Substitutions in a minibinder against a Thermoproteus DUF2175 protein

The target was the DUF2175 domain-containing protein from Thermoproteus.

Target sequence: MKKWVCYVCGKDIVEGQMFTFTNKGPVHQACLQRAIAPKLYQSATDAALFELLSLANEGIVKIKSLEELIADEEAKRLAAEFRKSLEGFAARLTNKLVERIGA

Starting binder, the first template: MSEREQERAIERLLARLRELLARSDDKRAAIGRVMYEGNEVARRGMSASEAEEFLREVLERAREEAGLDEPMKFHFFMRNEDGVLELVSVSSSR

The two are predicted to dock like this:
């Protein structure tokens, strides 16, 4: 089973928690926010990128729960496709944000 | 949030600023962290307009405390009473 440890706080990333991946490793979304806070809110673009990342991660967590409830196989696949798309966008948003702030 | 509670929050934020400045010469980073912490306070107890006013005061007092003469601007996204995302931007007076 996969076990990820947040590189900022050192604690396990538990199912249902919002998190992302950086070049330094996996990280809770809230821990990333605190780590980059000194510069994050000095740029409207960076603040907006973080809001988009938060939206994507909220969606990912919700869709994972909904997938477990969907019985229709075609509908379940559609939900999984949507989740994977959001995971892709979350990764791209994280990379852009880290690149801009220099984390 | 009452005026008295806001003033106590500002004093805690300035105390935090002094701690940060004791460990680092990076005044902009220290003010940036304090503004993030101030936004967390605002999100819990203020409307967007109250938050803008509060954060502007935090910024001005933090700049005075740090002795920073450079202009600064901050951008926070907050949800209003209807749940709609609203941009709160705070600029230094100079």
């Amino acid at each position: 089973m996969k076990k990820w440890v947040c590189y900022v706080c050192g604690k396990d990333i538990v199912e249902g928690q919002m998190f992302t991946f950086t070049n330094k490793g996996p990280v809770h979304q809230a821990c990333l926010q605190r780590a980059i806070a000194p510069k994050l809110y000095q740029s409207a673009t960076d603040a907006a990128l973080f809001e988009l990342l938060s939206l994507a991660n909220e969606g990912i967590v919700k869709i994972k729960s909904l997938e477990e409830l969907i019985a229709d196989e075609e509908a379940k696949r559609l939900a999984a496709e949507f989740r994977k798309s959001l995971e892709g966008f979350a990764a791209r948003l994280t990379n852009k944000l880290v690149e801009r702030i220099g984390a | 949030m009452s005026e008295r509670e806001q003033e106590r929050a500002i004093e805690r934020l300035l105390a935090r600023l002094r701690e940060l400045l004791a460990r680092s010469d990076d005044k902009r980073a220290a003010i940036g962290r304090v503004m993030y912490e101030g936004n967390e306070v605002a999100r819990r107890g203020m409307s967007a307009s109250e938050a803008e006013e509060f954060l502007r005061e935090v910024l001005e007092r933090a700049r005075e405390e740090a002795g920073l003469d450079e202009p600064m601007k901050f951008h926070f996204f907050m949800r209003n009473e209807d749940g709609v995302l609203e941009l709160v931007s705070v600029s230094s007076s100079r």

All structures and outcomes here are model-based predictions, untested by experiment.

Predicted binding by the R33T/V84D mutant trailed far behind the template's. Binder R33, on helix 2, had hydrogen-bonded to the backbone of target R34 and rested against target P38, while V84, on binder strand 2, had no steady contact. The mutant could not be placed reliably, and neither substitution could be singled out.

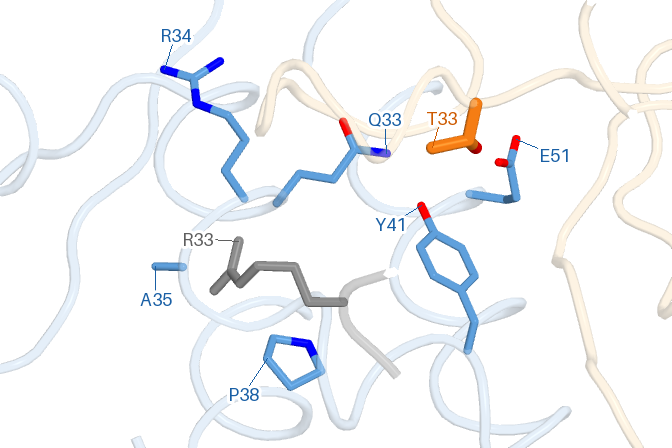
R33T overlaid on the template's pose, with the old side chain gray, the new one orange and target residues, including R34 and P38, blue. These views use one predicted model apiece and draw its polar contacts as dashes; the discussion ignores those that don't recur across predictions.

Against the template, F74V/F77K was computed to be far worse. On binder strand 1, F74 had covered target Y41 and Q42, and F77 target A47, A48 and E51. No dependable binding mode remained, plausibly because a small valine and a charged lysine could not replace two broad nonpolar rings.

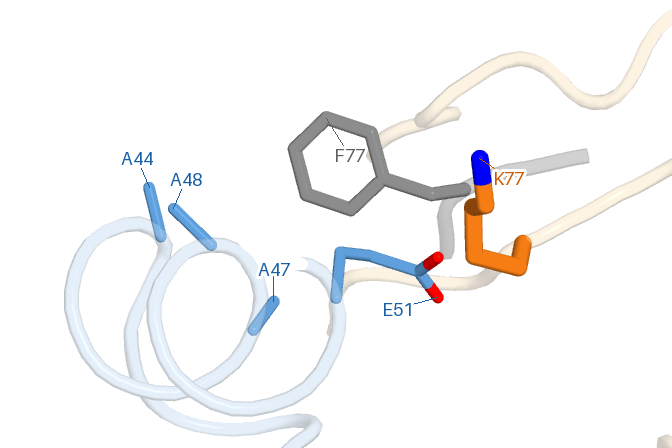
F77K beside target A44, A47, A48 and E51.

E40M/F76Y was predicted to make the binder far more potent, and this mutant became the template. Binder E40 had grazed target Q33, whereas M40 made no steady contact, and either ring at binder position 76 lay against target Y41. Binder Y36 exchanged target Q33 and R34 for L40, while binder R33 reached target A37 and neared the like-charged target R34. These shifts did not clearly explain the gain.

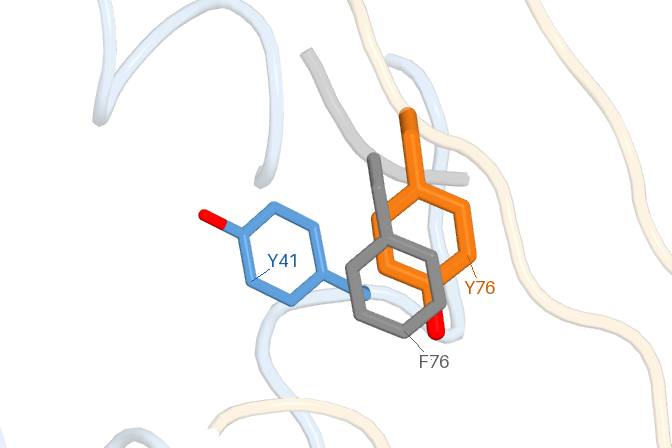
F76Y beside target Y41.

After R28H/R33L, the binder was expected to hold the target much more loosely than the template did. Binder R28 had hydrogen-bonded to target Q42, and binder R33 had leaned on target R34 and A37. Shorter side chains may have lost that reach, but the modelled complex was too uncertain to tell.

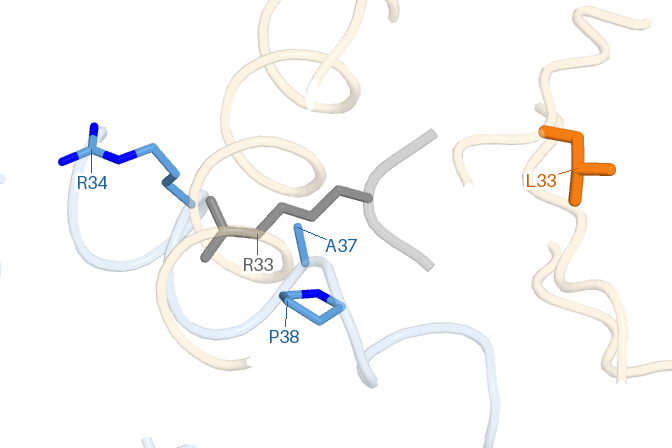
R33L overlaid on the template's pose, near target R34, A37 and P38.

The binder bearing G32S/R43E greatly underperformed the template in the predictions and had no reliable placement. Binder R43 had formed a salt bridge with target E51, which glutamate would probably repel. Serine may also have crowded the spot where binder G32 skimmed target A37 and P38.

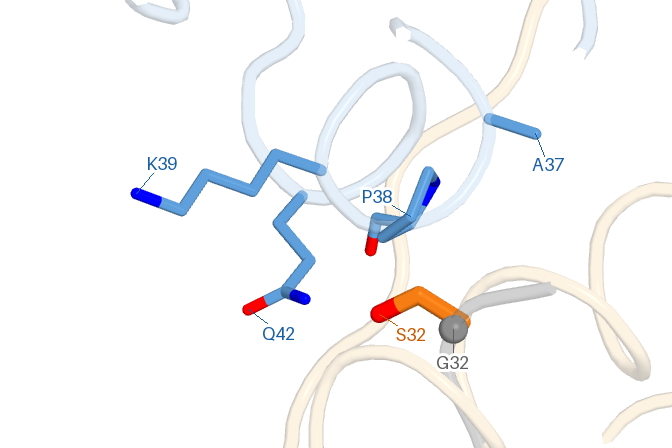
G32S overlaid on the template's pose, near target A37, P38, K39 and Q42.

The R33T/G38A/Y76F combination seemed to help predicted binding and was carried forward as the template. Binder T33 only brushed target A37 and P38, but no longer put a positive charge beside target R34, a possible benefit. Binder A38 made no steady contact, the restored F76 still met target Y41, and binder R28 lost its hydrogen bond to target Q42. No substitution was isolated, though the result cast suspicion on V84D in the first mutant.

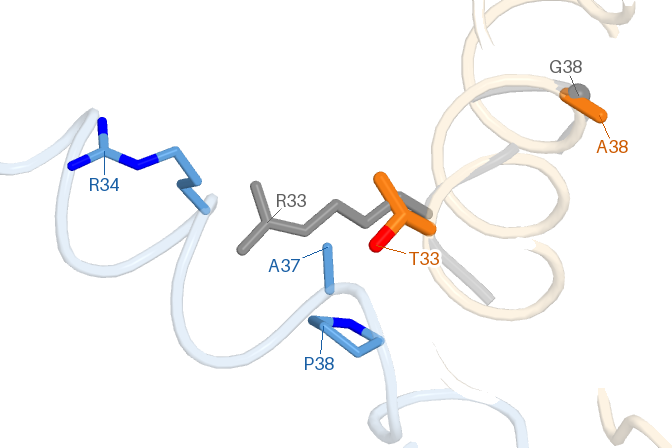
R33T and G38A with target R34, A37 and P38.

Modelled binding by K73M/L85V resembled that of the template, which was kept. Either side chain at binder position 73 only grazed target Y41 and Q42, and neither at 85 made steady contact, consistent with peripheral roles.

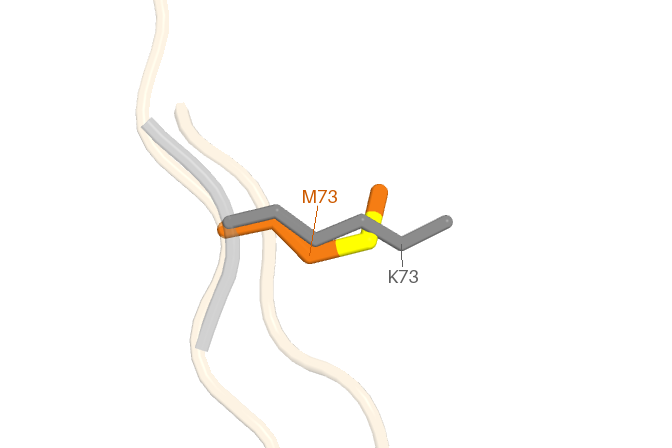
K73M, with no target residue close enough to be drawn.

For I31V/N39L/H75A, the prediction was far worse than for the template, with no trustworthy complex. Binder I31 had no steady contact, but binder N39 had hydrogen-bonded to target Y41, which leucine's side chain cannot do. Binder H75 had bonded backbone to backbone with target Y41 and lain over target S43 and A44. Alanine could keep that bond in principle, but would cover less surface.

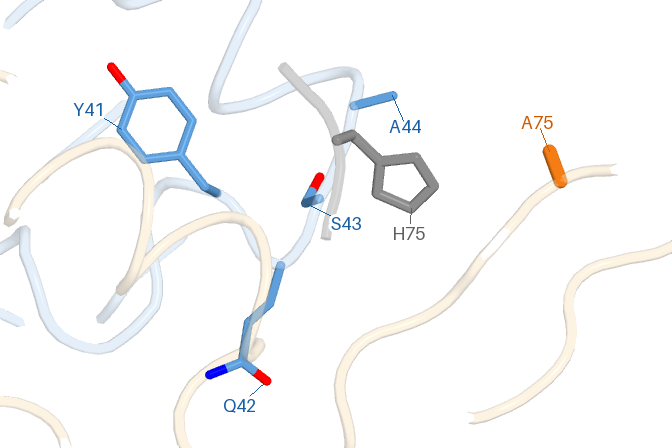
H75A overlaid on the template's pose, near target Y41, Q42, S43 and A44.

R28K/F74I was predicted to leave the binder much less potent than the template. Binder K28 made a backbone hydrogen bond to target Q42, while I74 kept target Y41 but lost Q42. Binder N39 let go of target Y41, binder Y36 traded target L40 for Q33, and binder M72 reached target Q42. The looser enclosure of target Y41 may have outweighed the new contacts.

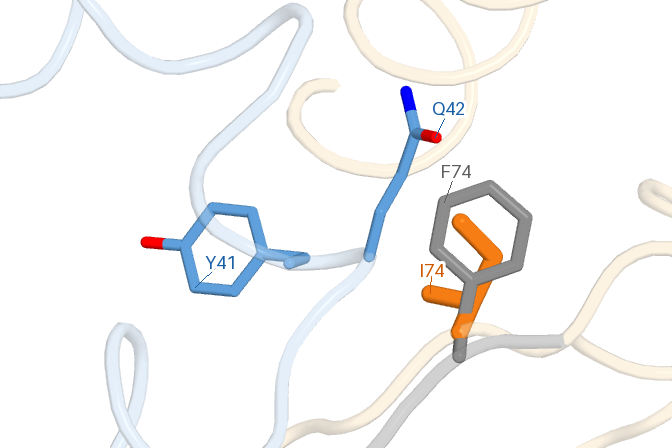
F74I beside target Y41 and Q42.

After K73R/F77Y/L85M, the modelled grip was about as tight as the template's, and the template stayed. Binder Y77 kept the contacts with target A47, A48 and E51 and added a hydrogen bond to the backbone of target A44, perhaps offset by the cost of taking its hydroxyl out of water. Binder R73 and M85 made only glancing contacts.

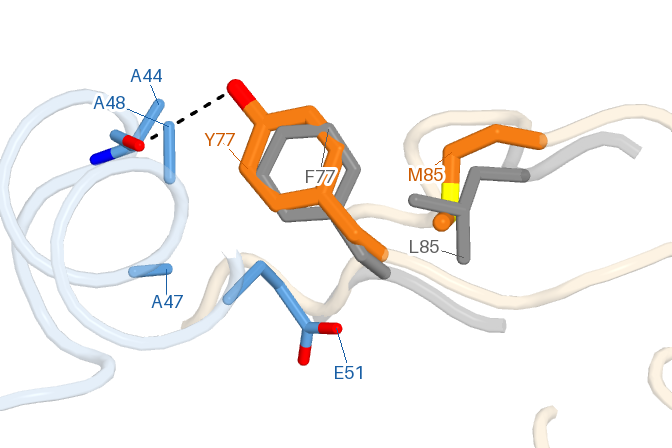
F77Y and L85M near target A44, A47, A48 and E51.

The Y36L/F76Y mutant fell far short of the template in computed binding. Binder L36 retained target A37 and Y41 but exchanged L40 for Q33, and binder L87 lost target A44. Binder Y76 still met target Y41 and had featured in an earlier template, so losing the ring at 36 seemed the likelier cause.

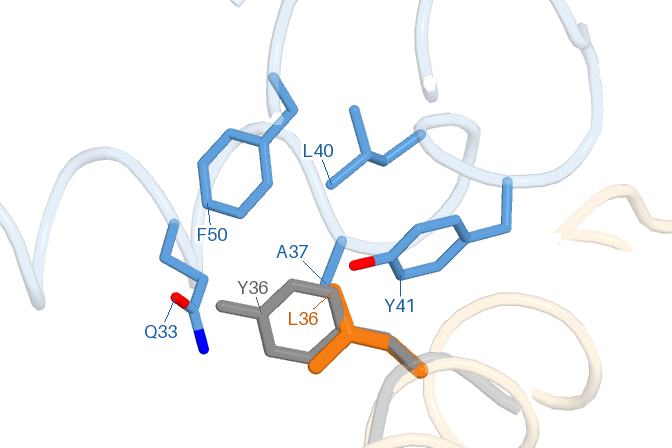
Y36L among target Q33, A37, L40, Y41 and F50.

G32S/K73L/H75F appeared to hurt predicted binding badly, leaving the binder's position unresolved. In the template, binder G32 and K73 had touched the target only lightly, while H75 lay along target Y41, S43 and A44. Both mutants carrying G32S had now fared poorly, suggesting little room for a side chain there.

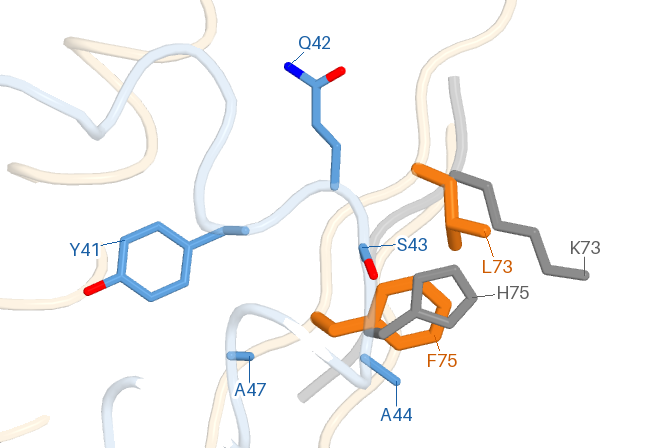
H75F and K73L near target Y41, Q42, S43 and A44.

Computed binding by F74Y/F76Y/F77H lagged far behind the template's, and no credible arrangement emerged. The binder's three phenylalanines had covered a patch comprising target Y41, Q42, A47, A48 and E51. Making all three more polar may have made them harder to bury.

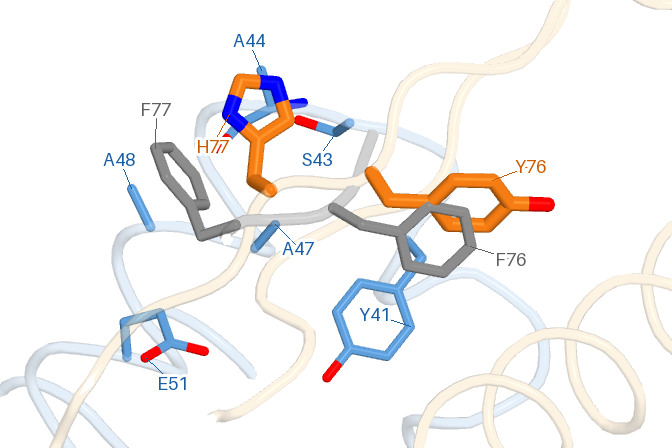
F77H and F76Y overlaid on the template's pose, near target Y41, A47, A48 and E51.

Set against the template, T33V/F77Y/L85F gave a far worse prediction. Binder V33 pressed against target P38 and F85 against target E51, while binder Y77 traded target E51 for A44. Since F77Y had been tolerated before, V33 or the bulkier F85 was suspect, though the contacts offered no clear explanation.

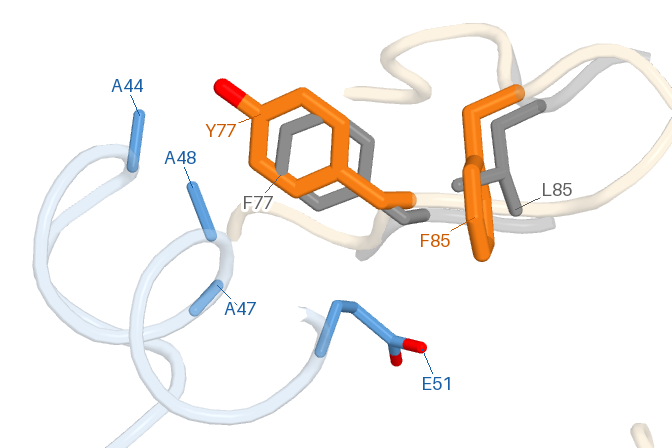
F77Y and L85F near target A44, A47, A48 and E51.

F74W/F77L was expected to render the binder far less potent than the template. Binder W74 kept target Y41 and Q42, but L77 lost target A47, and binder L85 picked up target E51. Leucine may have covered the target's alanines poorly, or tryptophan may have been too large.

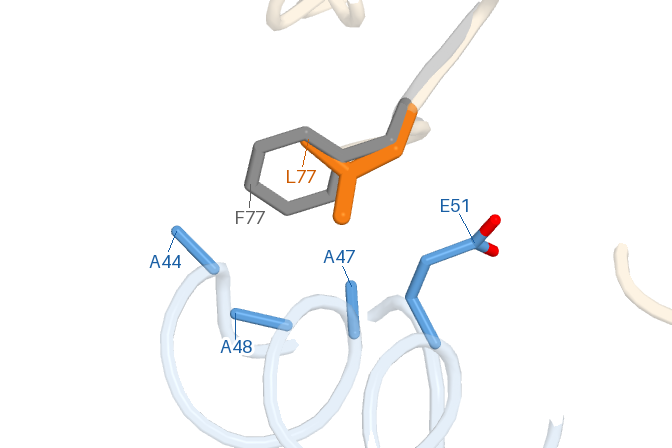
F77L beside target A44, A47, A48 and E51.

With A29M/F76L/F77I, the predicted hold was much looser than the template's, and the binding geometry was uncertain. Binder A29 had merely skimmed target P38. Aliphatic chains replaced the binder rings facing target Y41, A47 and A48, suggesting that hydrophobicity alone was insufficient, although crowding by M29 remained possible.

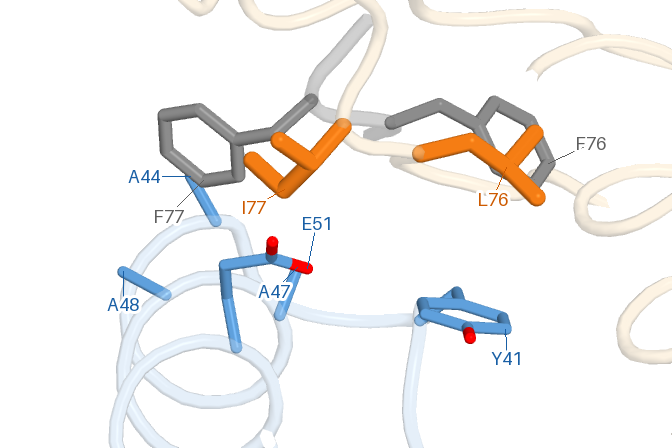
F77I and F76L near target Y41, A47, A48 and E51.

The binder carrying G32I/Y36R/K73F performed far below the template in the model and could not be positioned with confidence. Binder Y36 had nestled against target A37, L40 and Y41, a largely nonpolar patch probably ill suited to arginine. Isoleucine may also have overfilled binder position 32, whereas K73 had made little contact.

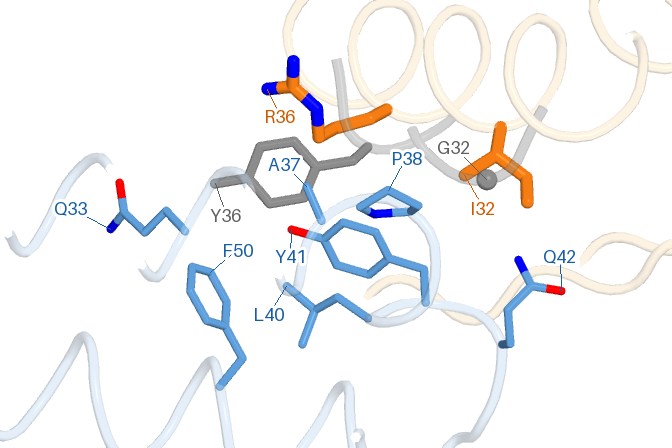
Y36R and G32I among target A37, P38, L40, Y41 and Q42.

R28M/H75F/L87M seemed to make no difference to predicted binding, so the template was retained. Binder F75 preserved the backbone bond to target Y41 and the contacts with target S43 and A44, adding Q42. Binder M87 touched target A44 more lightly than leucine had, and M28 stayed marginal. This tolerance of H75F strengthened the case against G32S in the G32S/K73L/H75F mutant.

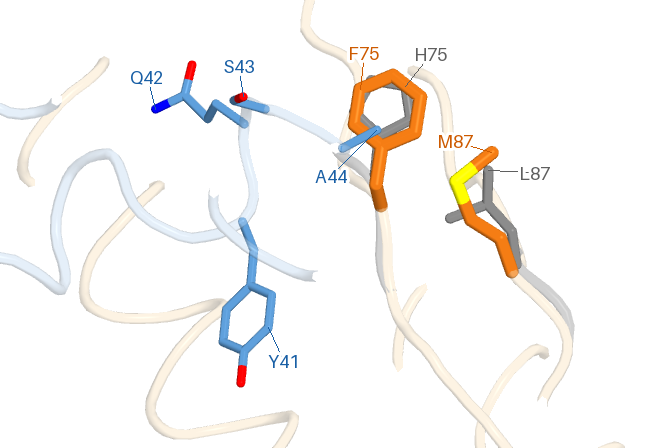
H75F and L87M near target Y41, Q42, S43 and A44.

The best design overall carried R33T, G38A and E40M. It was predicted to bind far better than the starting binder, through a confidently modelled interface.

Final sequence: MSEREQERAIERLLARLRELLARSDDKRAAIGTVMYEANMVARRGMSASEAEEFLREVLERAREEAGLDEPMKFHFFMRNEDGVLELVSVSSSR

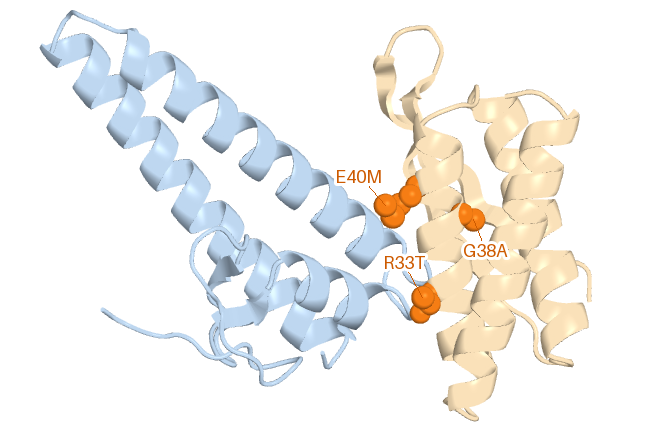
The final complex, with the target pale blue, the binder pale orange and side chains that differ from the start as orange spheres.

The predictions favored a binder that surrounded target Y41 with the rings of Y36, F74 and F76, a hydrogen bond from N39 and a backbone bond from position 75, where histidine or phenylalanine served. They also favored phenylalanine or tyrosine at binder position 77 over target A47 and A48, a positive R43 opposite target E51, and leucine or methionine at 87 beside target A44. Uncharged T33 and M40 in the binder, along with A38, accompanied the gains despite little direct contact, and binder position 73 accepted methionine or arginine.

Because every mutant combined substitutions, these individual preferences remained inferences. On that footing, the predictions argued against adding a side chain at binder G32, replacing the rings at 36, 74, 76 or 77 with aliphatic or charged residues, making the three phenylalanines polar together, removing the hydrogen-bonding group at 39, or placing a negative charge at 43 or 84.